# Nanobody design against a DUF4252 domain-containing protein

The target is a DUF4252 domain-containing protein from unclassified Ignavibacteria.

Target sequence: MKYGKFLVIFIILFTFSAFAQNEYSKEPGYFNFGDLSMFEQGDGVTEVFLESNILQLVATVTEDEEPELSAMLNGLQLVKVNVFEVSDKNENGLRNKIDDLDKKLVSQKWDRIVRTKGGEEVVNVYIKTSGKKDIEGLVVTTLDKSGEAVFVNIVGIIDLKKIGKLGAKFDIPTLDKIDKQ

Starting nanobody, numbered sequentially: QVQLQESGGGLVQTGGSLRLSCKASGRTSIILTMAWSRQAPGKQREFVASIMLIRGITYYSGSVKGRFTVSRDNAKETVYLQMNDLKPEDSAVYYCAADQGLPDDDDLSEYDYWGRGTQVTVSS

In silico complex, binder last:
């Protein structure tokens, strides 16, 4: 559907600050990727930072066509994405960062549900659950040697069945790949 | 697309035991929950037990709690239902179910994938 890729996908918000990251640090589904500034010196740097006010607006305009996605969007607090072009100069650093994040995620009790090893493409998917089987957070890290590295954190009540549609709605490249794993 | 195949059903006497298996195949990497249900002739399908595959968290209906045990072997992509102290009212077709999310424990309507079932008959 043409309208699924419409206006909201291309809002790139570079204005988030340390205060915004501190605001979410108490949420169980928030994950701090730490310093990524060393990877920002390429041409293909993209940051997406969608807070609840934007997510709720998209939920409202989505309700008639995709009511289940709209319901999930109303339960989200944050969609955070960082995208970096991979080059020979930064590939090893990005791989080391992904490995370091894996250790931190596991130590913070995130459950790893997808892990591909080796080769030119890496995909890791982590969920944060609490007590009653609710998924309250999602982290996705990917690296494609000939393309991009992508770091995603979604905070809020998550339905994995709808993550591919969310990725399509906001043009987030890794999220539509989760259904293919 | 996930395919589920139950096995291990059969005829058993009251007080006996039986172990059911359910093997999942296809796109199983994101299956997070599996469950057992059953349906006796003329009855509605009812929840029996569920298991969250990542953490092994289980839930049982009151009618089977203490007698049945659900377990998993993630390497074989298989869940089991160990049924002990069987009673004639346990006679039913037992169905395996699976879901990509975390359904409420006894809500069978949330499960997207279903097997064909295996018959369990408990004689008096």
């Amino acid at each position: 559907m043409k309208y699924g890729k419409f206006l909201v996908i291309f809002i790139i918000l570079f204005t988030f600050s340390a205060f915004a990251q501190n605001e979410y640090s108490k949420e169980p589904g928030y994950f701090n990727f730490g310093d990524l500034s060393m990877f920002e010196q390429g041409d293909g740097v993209t940051e997406v930072f969608l807070e609840s006010n934007i997510l709720q607006l998209v939920a409202t305009v989505t309700e008639d066509e995709e009511p289940e996605l709209s319901a999930m969007l109303n339960g989200l607090q944050l969609v955070k994405v960082n995208v970096f072009e991979v080059s020979d100069k930064n590939e090893n650093g990005l791989r080391n960062k992904i490995d370091d994040l894996d250790k931190k995620l596991v130590s913070q009790k995130w459950d790893r549900i997808v892990r591909t090893k080796g080769g030119e493409e890496v995909v890791n998917v982590y969920i944060k659950t609490s007590g009653k089987k609710d998924i309250e957070g999602l982290v996705v890290t990917t690296l494609d040697k000939s393309g991009e590295a992508v770091f995603v954190n979604i905070v809020g009540i998550i339905d994995l069945k709808k993550i591919g549609k969310l990725g399509a709605k906001f043009d987030i490249p890794t999220l539509d790949k989760i259904d293919k794993q | 697309q996930v395919q589920l195949q139950e096995s291990g059903g059969g005829l058993v006497q009251t007080g006996g035991s039986l172990r059911l298996s359910c093997k999942a195949s296809g796109r199983t990497s994101i299956i997070l929950t599996m469950a057992w249900s059953r349906q006796a002739p003329g009855k509605q399908r009812e929840f029996v037990a569920s298991i969250m595959l990542i953490r092994g968290i289980t839930y049982y209906s009151g009618s089977v709690k203490g007698r049945f045990t659900v377990s998993r072997d993630n390497a074989k992509e298989t869940v089991y239902l160990q049924m002990n102290d069987l009673k004639p009212e346990d006679s039913a077709v037992y169905y395996c179910a699976a879901d990509q999310g975390l359904p409420d424990d006894d809500d069978l309507s949330e499960y997207d994938y279903w097997g064909r079932g295996t018959q369990v008959t408990v004689s008096s």

All structures and effects described here are computational predictions, untested by experiment.

## 1. S29K and L32V

All told, the S29K/L32V mutant is predicted to bind more weakly than the starting nanobody, which stays the parent sequence. Neither has a reliable modelled placement on the target, so contacts cannot explain these CDR1 edits.

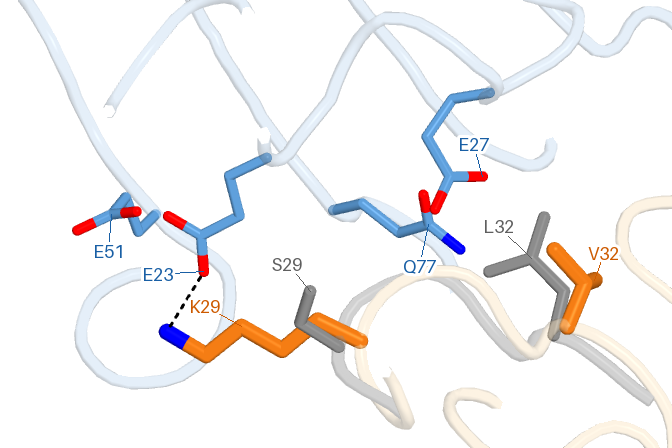
S29K and L32V, old binder overlaid on the new pose, with target E23, E27, E51 and Q77 (old side chains gray, new orange, target blue). Only one of the repeated predictions is pictured each time, with dashes for its possible hydrogen bonds; the text goes by what most predictions agree on, which may be fewer bonds.

## 2. L32F and D112N

Per the model, L32F with D112N probably impairs recognition of the target. Enlarging a CDR1 side chain and removing a CDR3 charge leaves the binding mode unresolved, and both edits are dropped.

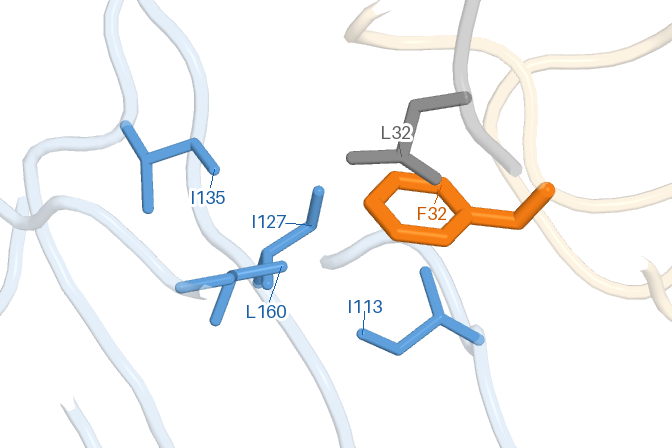
L32F with target I113, I127, I135 and L160.

## 3. I54L, D99A and Q100L

Following I54L in CDR2 and D99A and Q100L in CDR3, the binder is expected to bind more weakly. The more hydrophobic CDR3 brings no dependable interface to interpret, and the parent sequence stands.

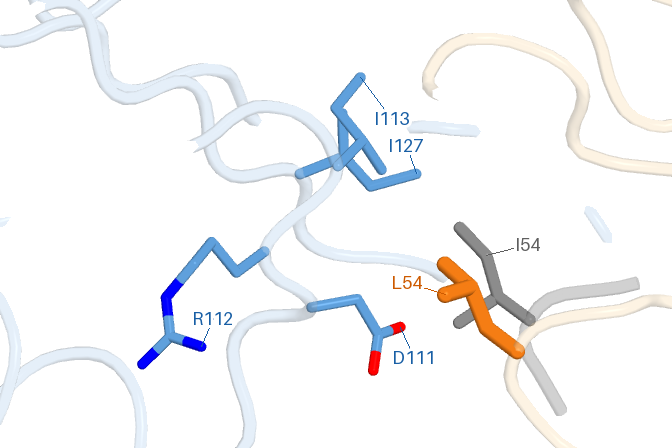
I54L with target D111, R112, I113 and I127.

## 4. E110W

Binding-wise, the E110W mutant is predicted to be impaired. Trading this CDR3 acid for a large aromatic leaves the placement uncertain and the cause unclear. The edit is discarded.

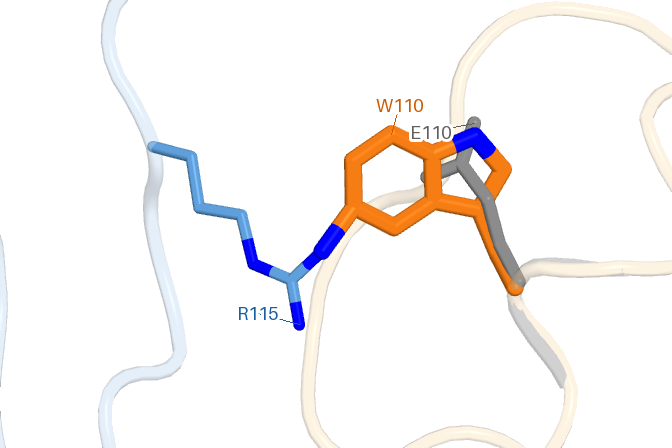
E110W with target R115, old binder overlaid on the new pose.

## 5. I30F, S50N and I54V

Predicted annotation for I30F, S50N and I54V: affinity-enhancing. A well-defined complex now emerges. The binder's F30, in CDR1, nestles against target strand residues I113, V114 and V125 and helical I178, a hydrophobic patch suited to an aromatic ring. In CDR2, V54 rests against target D111, while N50 makes no consistent contact. F30 is a plausible driver, though it is not tested alone. This mutant becomes the parent sequence.

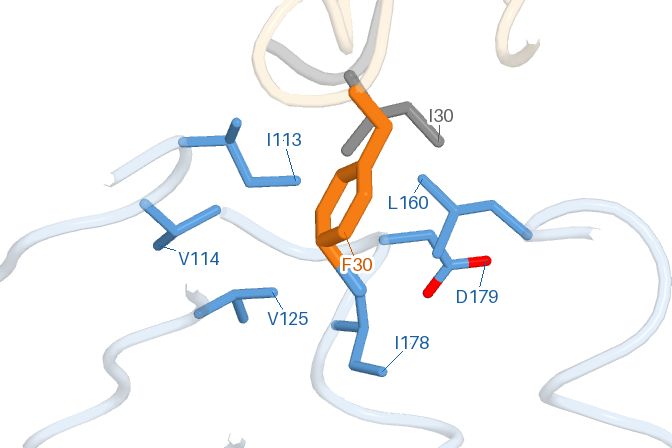
I30F with target I113, V114, V125, L160, I178 and D179.

## 6. D99L

All told, the D99L mutant is predicted to bind far more weakly. The binder's D99 forms a salt bridge with K161 on a target helix. Leucine cannot pair with that charge, and the model no longer settles on a placement, suggesting that the bridge anchors CDR3. D99 stays.

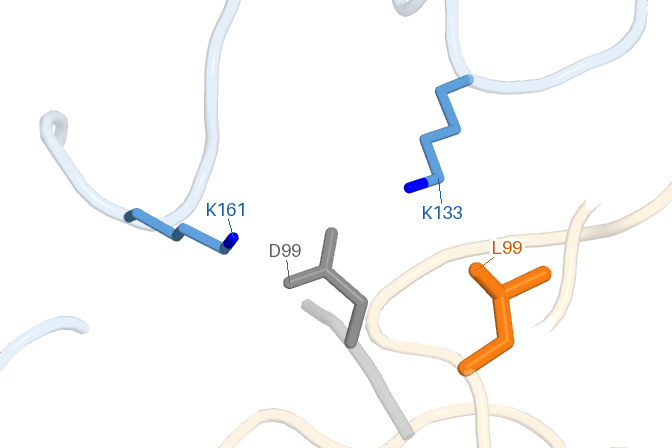
D99L with target K133 and K161.

## 7. R27P

Per the model, R27P probably enhances recognition of the target. In CDR1, arginine makes no lasting contact, whereas proline grazes target K180 and Q181. Binder S29 also gains contact with target Q181, and F30 with target L160. Proline's restricted backbone may help seat the loop. The edit joins the parent sequence.

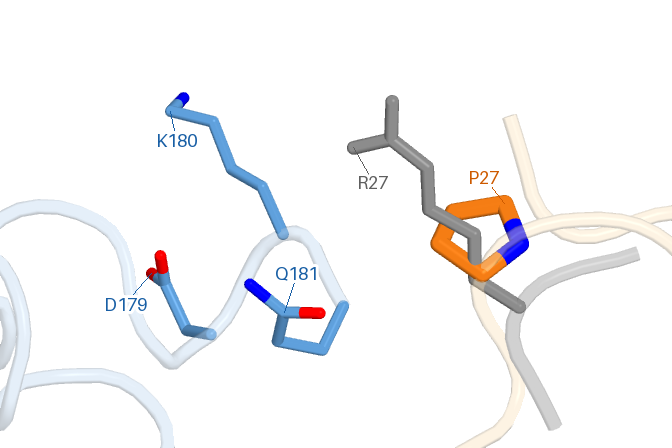
R27P with target D179, K180 and Q181.

## 8. P27A, R55I and Y59F

Following P27A, R55I and Y59F, the binder is expected to bind far more weakly, and all are dropped. No reliable complex remains. Isoleucine cannot reproduce binder R55's salt bridge to target D111 or its hydrogen bond to target T129, and alanine lacks proline's constraint. Binder Y59 has no consistent contact to lose. The individual costs cannot be separated.

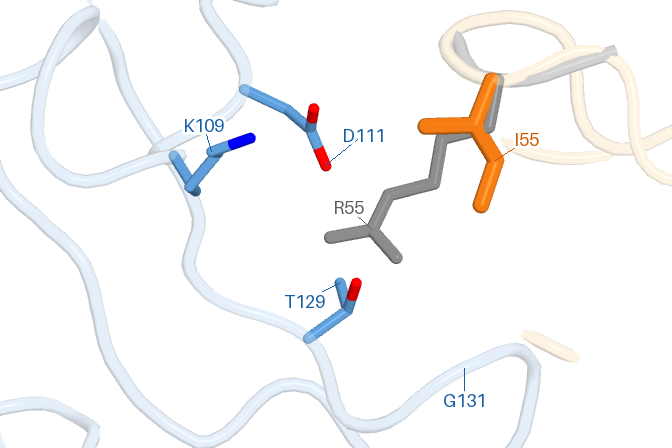
R55I overlaid on the earlier pose, with target K109, D111, T129 and G131.

## 9. P27R, F30I and I57K

Binding-wise, the P27R/F30I/I57K mutant is predicted to be severely impaired, and is set aside. Its placement becomes uncertain. It gives up the favorable proline and the ring covering the target's hydrophobic patch, which the smaller isoleucine may fill less well. Binder I57 has no regular contact in the parent sequence, leaving the lysine's part unclear.

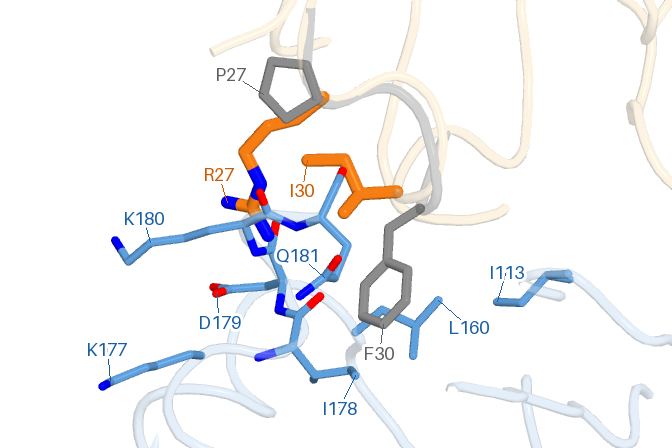
F30I and P27R overlaid on the earlier pose, with target I113, L160, I178, K180 and Q181.

## 10. P27F

Predicted annotation for P27F: affinity-reducing. Where proline skims target K180 and Q181, phenylalanine only brushes Q181. Binder S29 loses its contact with target Q181, and F30 with target D179. Like arginine, this bulky residue seems to position CDR1 less well than proline, which is retained.

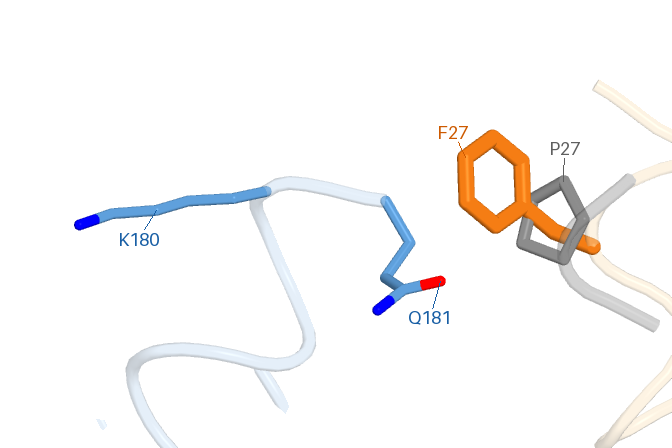
P27F with target K180 and Q181.

## 11. P27A and N50M

All told, the P27A/N50M mutant is predicted to bind far more weakly, and is not kept. The model cannot place it with confidence. Binder P27's light contact with target K180 and Q181 seems too little to explain this, and N50 has no stable contact, so either edit may act through loop shape.

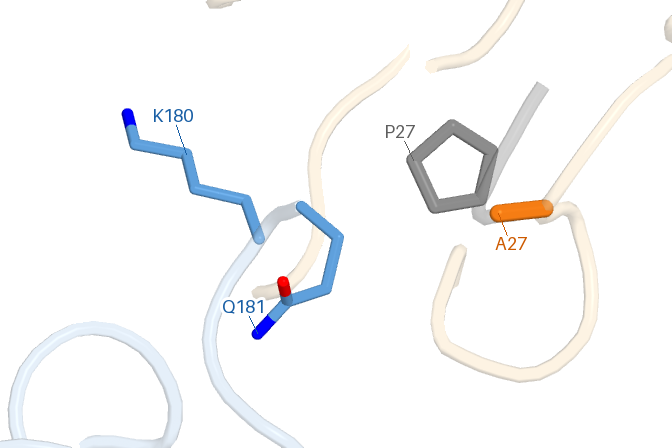
P27A with target K180 and Q181.

## 12. M52Q and D99A

Per the model, M52Q with D99A probably impairs recognition, so the parent sequence stands. In CDR2, M52 lies against target T129, whereas glutamine only grazes target K132. Alanine forfeits the salt bridge to target K161. Binder S29, L32 and R55 also lose packing against target Q181, I127 and D111, respectively. Given D99L, the missing bridge is the likelier cause.

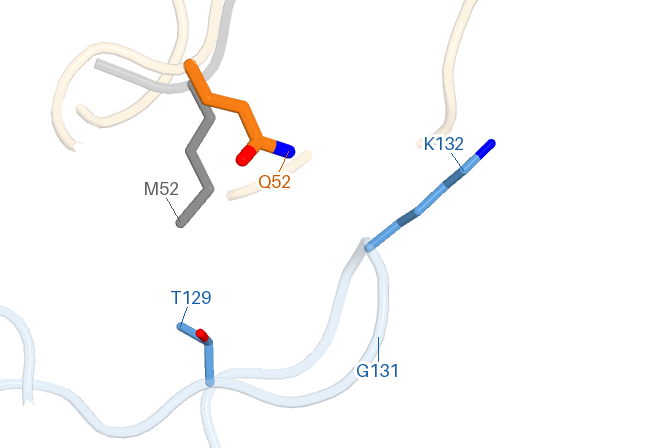
M52Q with target T129, G131 and K132.

## 13. I31L, R55K and I57Y

Following I31L, R55K and I57Y, the binder is expected to bind more strongly, and all enter the parent sequence. Binder K55 preserves the salt bridge to target D111 but not the hydrogen bond to T129. Unlike isoleucine, Y57 reaches the target loop at G131 and K132, where a ring can lie along backbone and lysine methylenes. Binder position 31 still makes no regular contact, and L32 loses target I113. The tyrosine may supply the gain, but is not isolated.

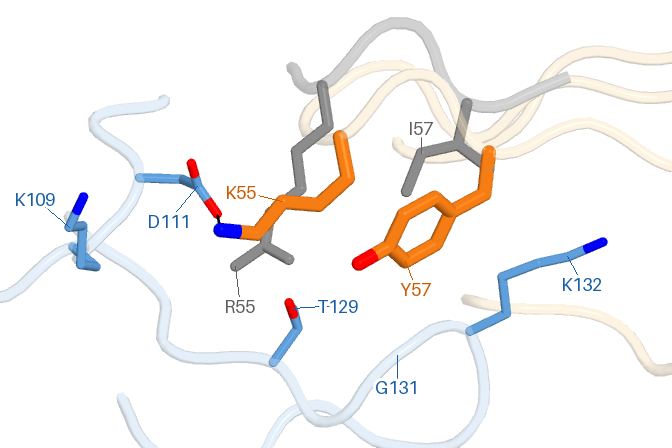
R55K and I57Y with target D111, T129, G131 and K132.

## 14. Y59F

Binding-wise, the Y59F mutant is predicted to be essentially unchanged. Either CDR2 ring only skims target K132, so the hydroxyl appears dispensable. The parent sequence keeps Y59.

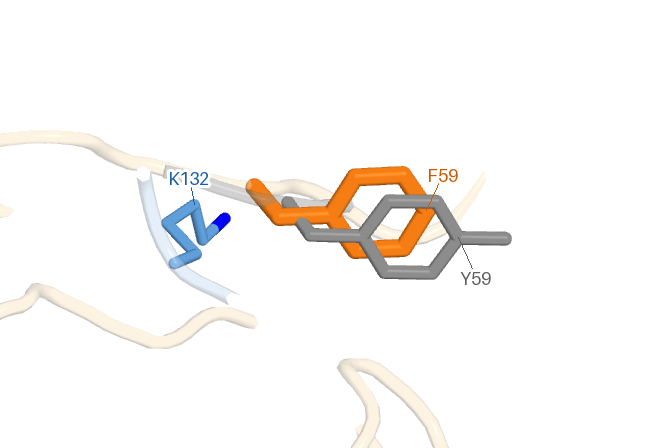
Y59F with target K132.

## 15. F30K, N50D and G101M

Predicted annotation for F30K, N50D and G101M: strongly affinity-reducing. The defined binding mode disappears, and none is kept. Lysine replaces the binder's ring with a charge at the hydrophobic patch, a likely penalty. Binder N50 and G101 contact target K132 and K161 only lightly, but a new charge or lost glycine flexibility could also matter.

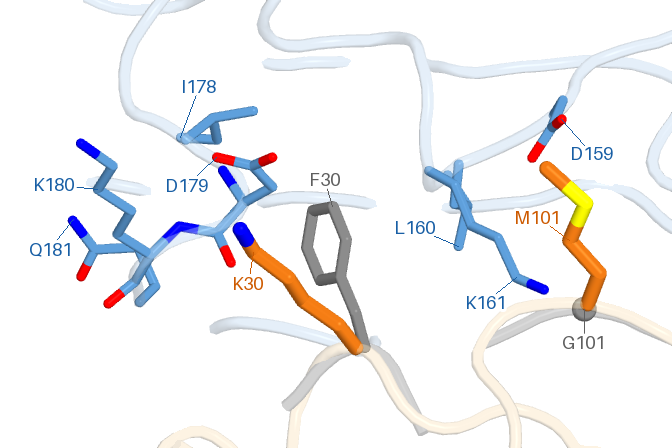
F30K and G101M overlaid on the earlier pose, with target L160, K161, I178 and D179.

## 16. M52Q and P103R

All told, the M52Q/P103R mutant is predicted to bind more strongly, and becomes the parent sequence. Binder position 52 trades packing against target T129 and K132 for a hydrogen bond to the K132 backbone. Binder R103 approaches target K161, which proline does not engage, but like charges cannot explain a gain.

Removing proline may instead let CDR3 reseat, since binder L102 now meets target T129 and K133. Binder S29 also gains a hydrogen bond to the target's Q181 backbone. These gains apparently outweigh packing lost by binder L32, K55 and Y57 against target I135, D111 and G131, respectively. Neither edit can be credited alone.

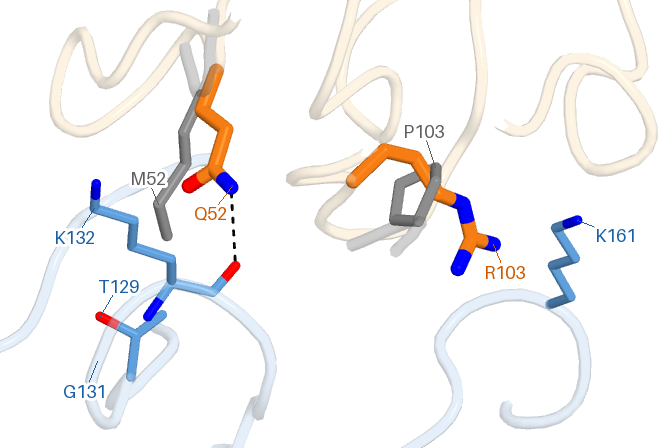
M52Q and P103R with target T129, G131, K132 and K161.

## 17. S29L and R103H

Per the model, S29L with R103H probably impairs recognition, and neither is adopted. Leucine cannot make serine's side-chain hydrogen bond and leaves target Q181 for V114. Histidine removes the like-charge encounter with target K161, but binder L102 loses target T129 and F30 loses target D179. Binder L32's renewed contact with target I113 apparently does not compensate.

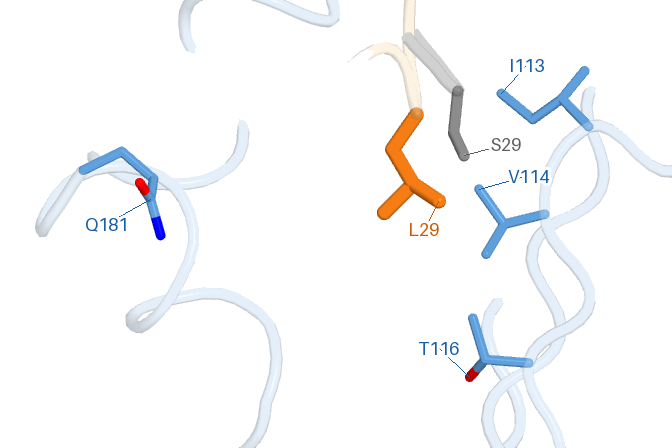
S29L with target I113, V114, T116 and Q181.

## What the predictions favor

The best design is mutant 16, predicted to bind far more strongly than the start, with a confidently modelled interface. It carries R27P, I30F, I31L, S50N, M52Q, I54V, R55K, I57Y and P103R.

Final sequence: QVQLQESGGGLVQTGGSLRLSCKASGPTSFLLTMAWSRQAPGKQREFVANIQLVKGYTYYSGSVKGRFTVSRDNAKETVYLQMNDLKPEDSAVYYCAADQGLRDDDDLSEYDYWGRGTQVTVSS

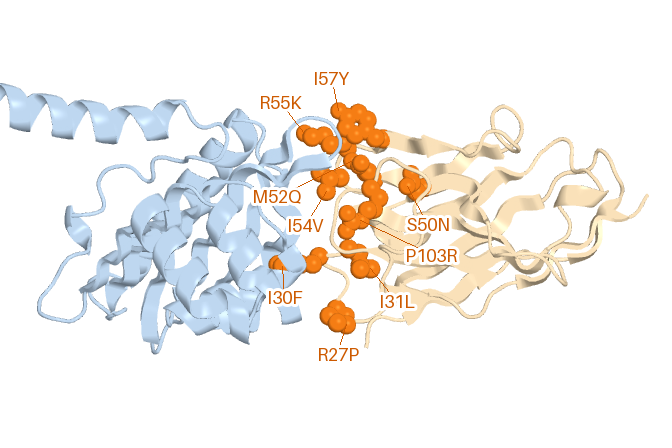
The final complex, target pale blue and binder pale orange, with side chains that differ from the start as orange spheres.

In CDR1, the predictions favor an aromatic at position 30, covering target I113, V114, V125, L160 and I178. Proline at 27 and a small hydrogen-bonding residue at 29 suit the target's K180 and Q181, while binder L32 adds hydrophobic contact with target L160.

In CDR2, they favor a positive charge at 55 opposite target D111, with V54 alongside. Binder Q52 and Y57 meet the target's K132 loop through a hydrogen bond and a ring, though both are supported only in combination with other edits.

In CDR3, they favor an acid at 99 facing target K161, which also pairs with binder D112. A hydrophobic side chain at 102 lies against target T129, K132, K133 and I135. Binder R103 is accommodated, but its charge has no demonstrated benefit.

The clearest things to avoid are losing the acid at binder position 99 and replacing P27. On the evidence of combined edits, the predictions also disfavor a smaller or charged residue at 30 and hydrophobic replacements at 29 or 55.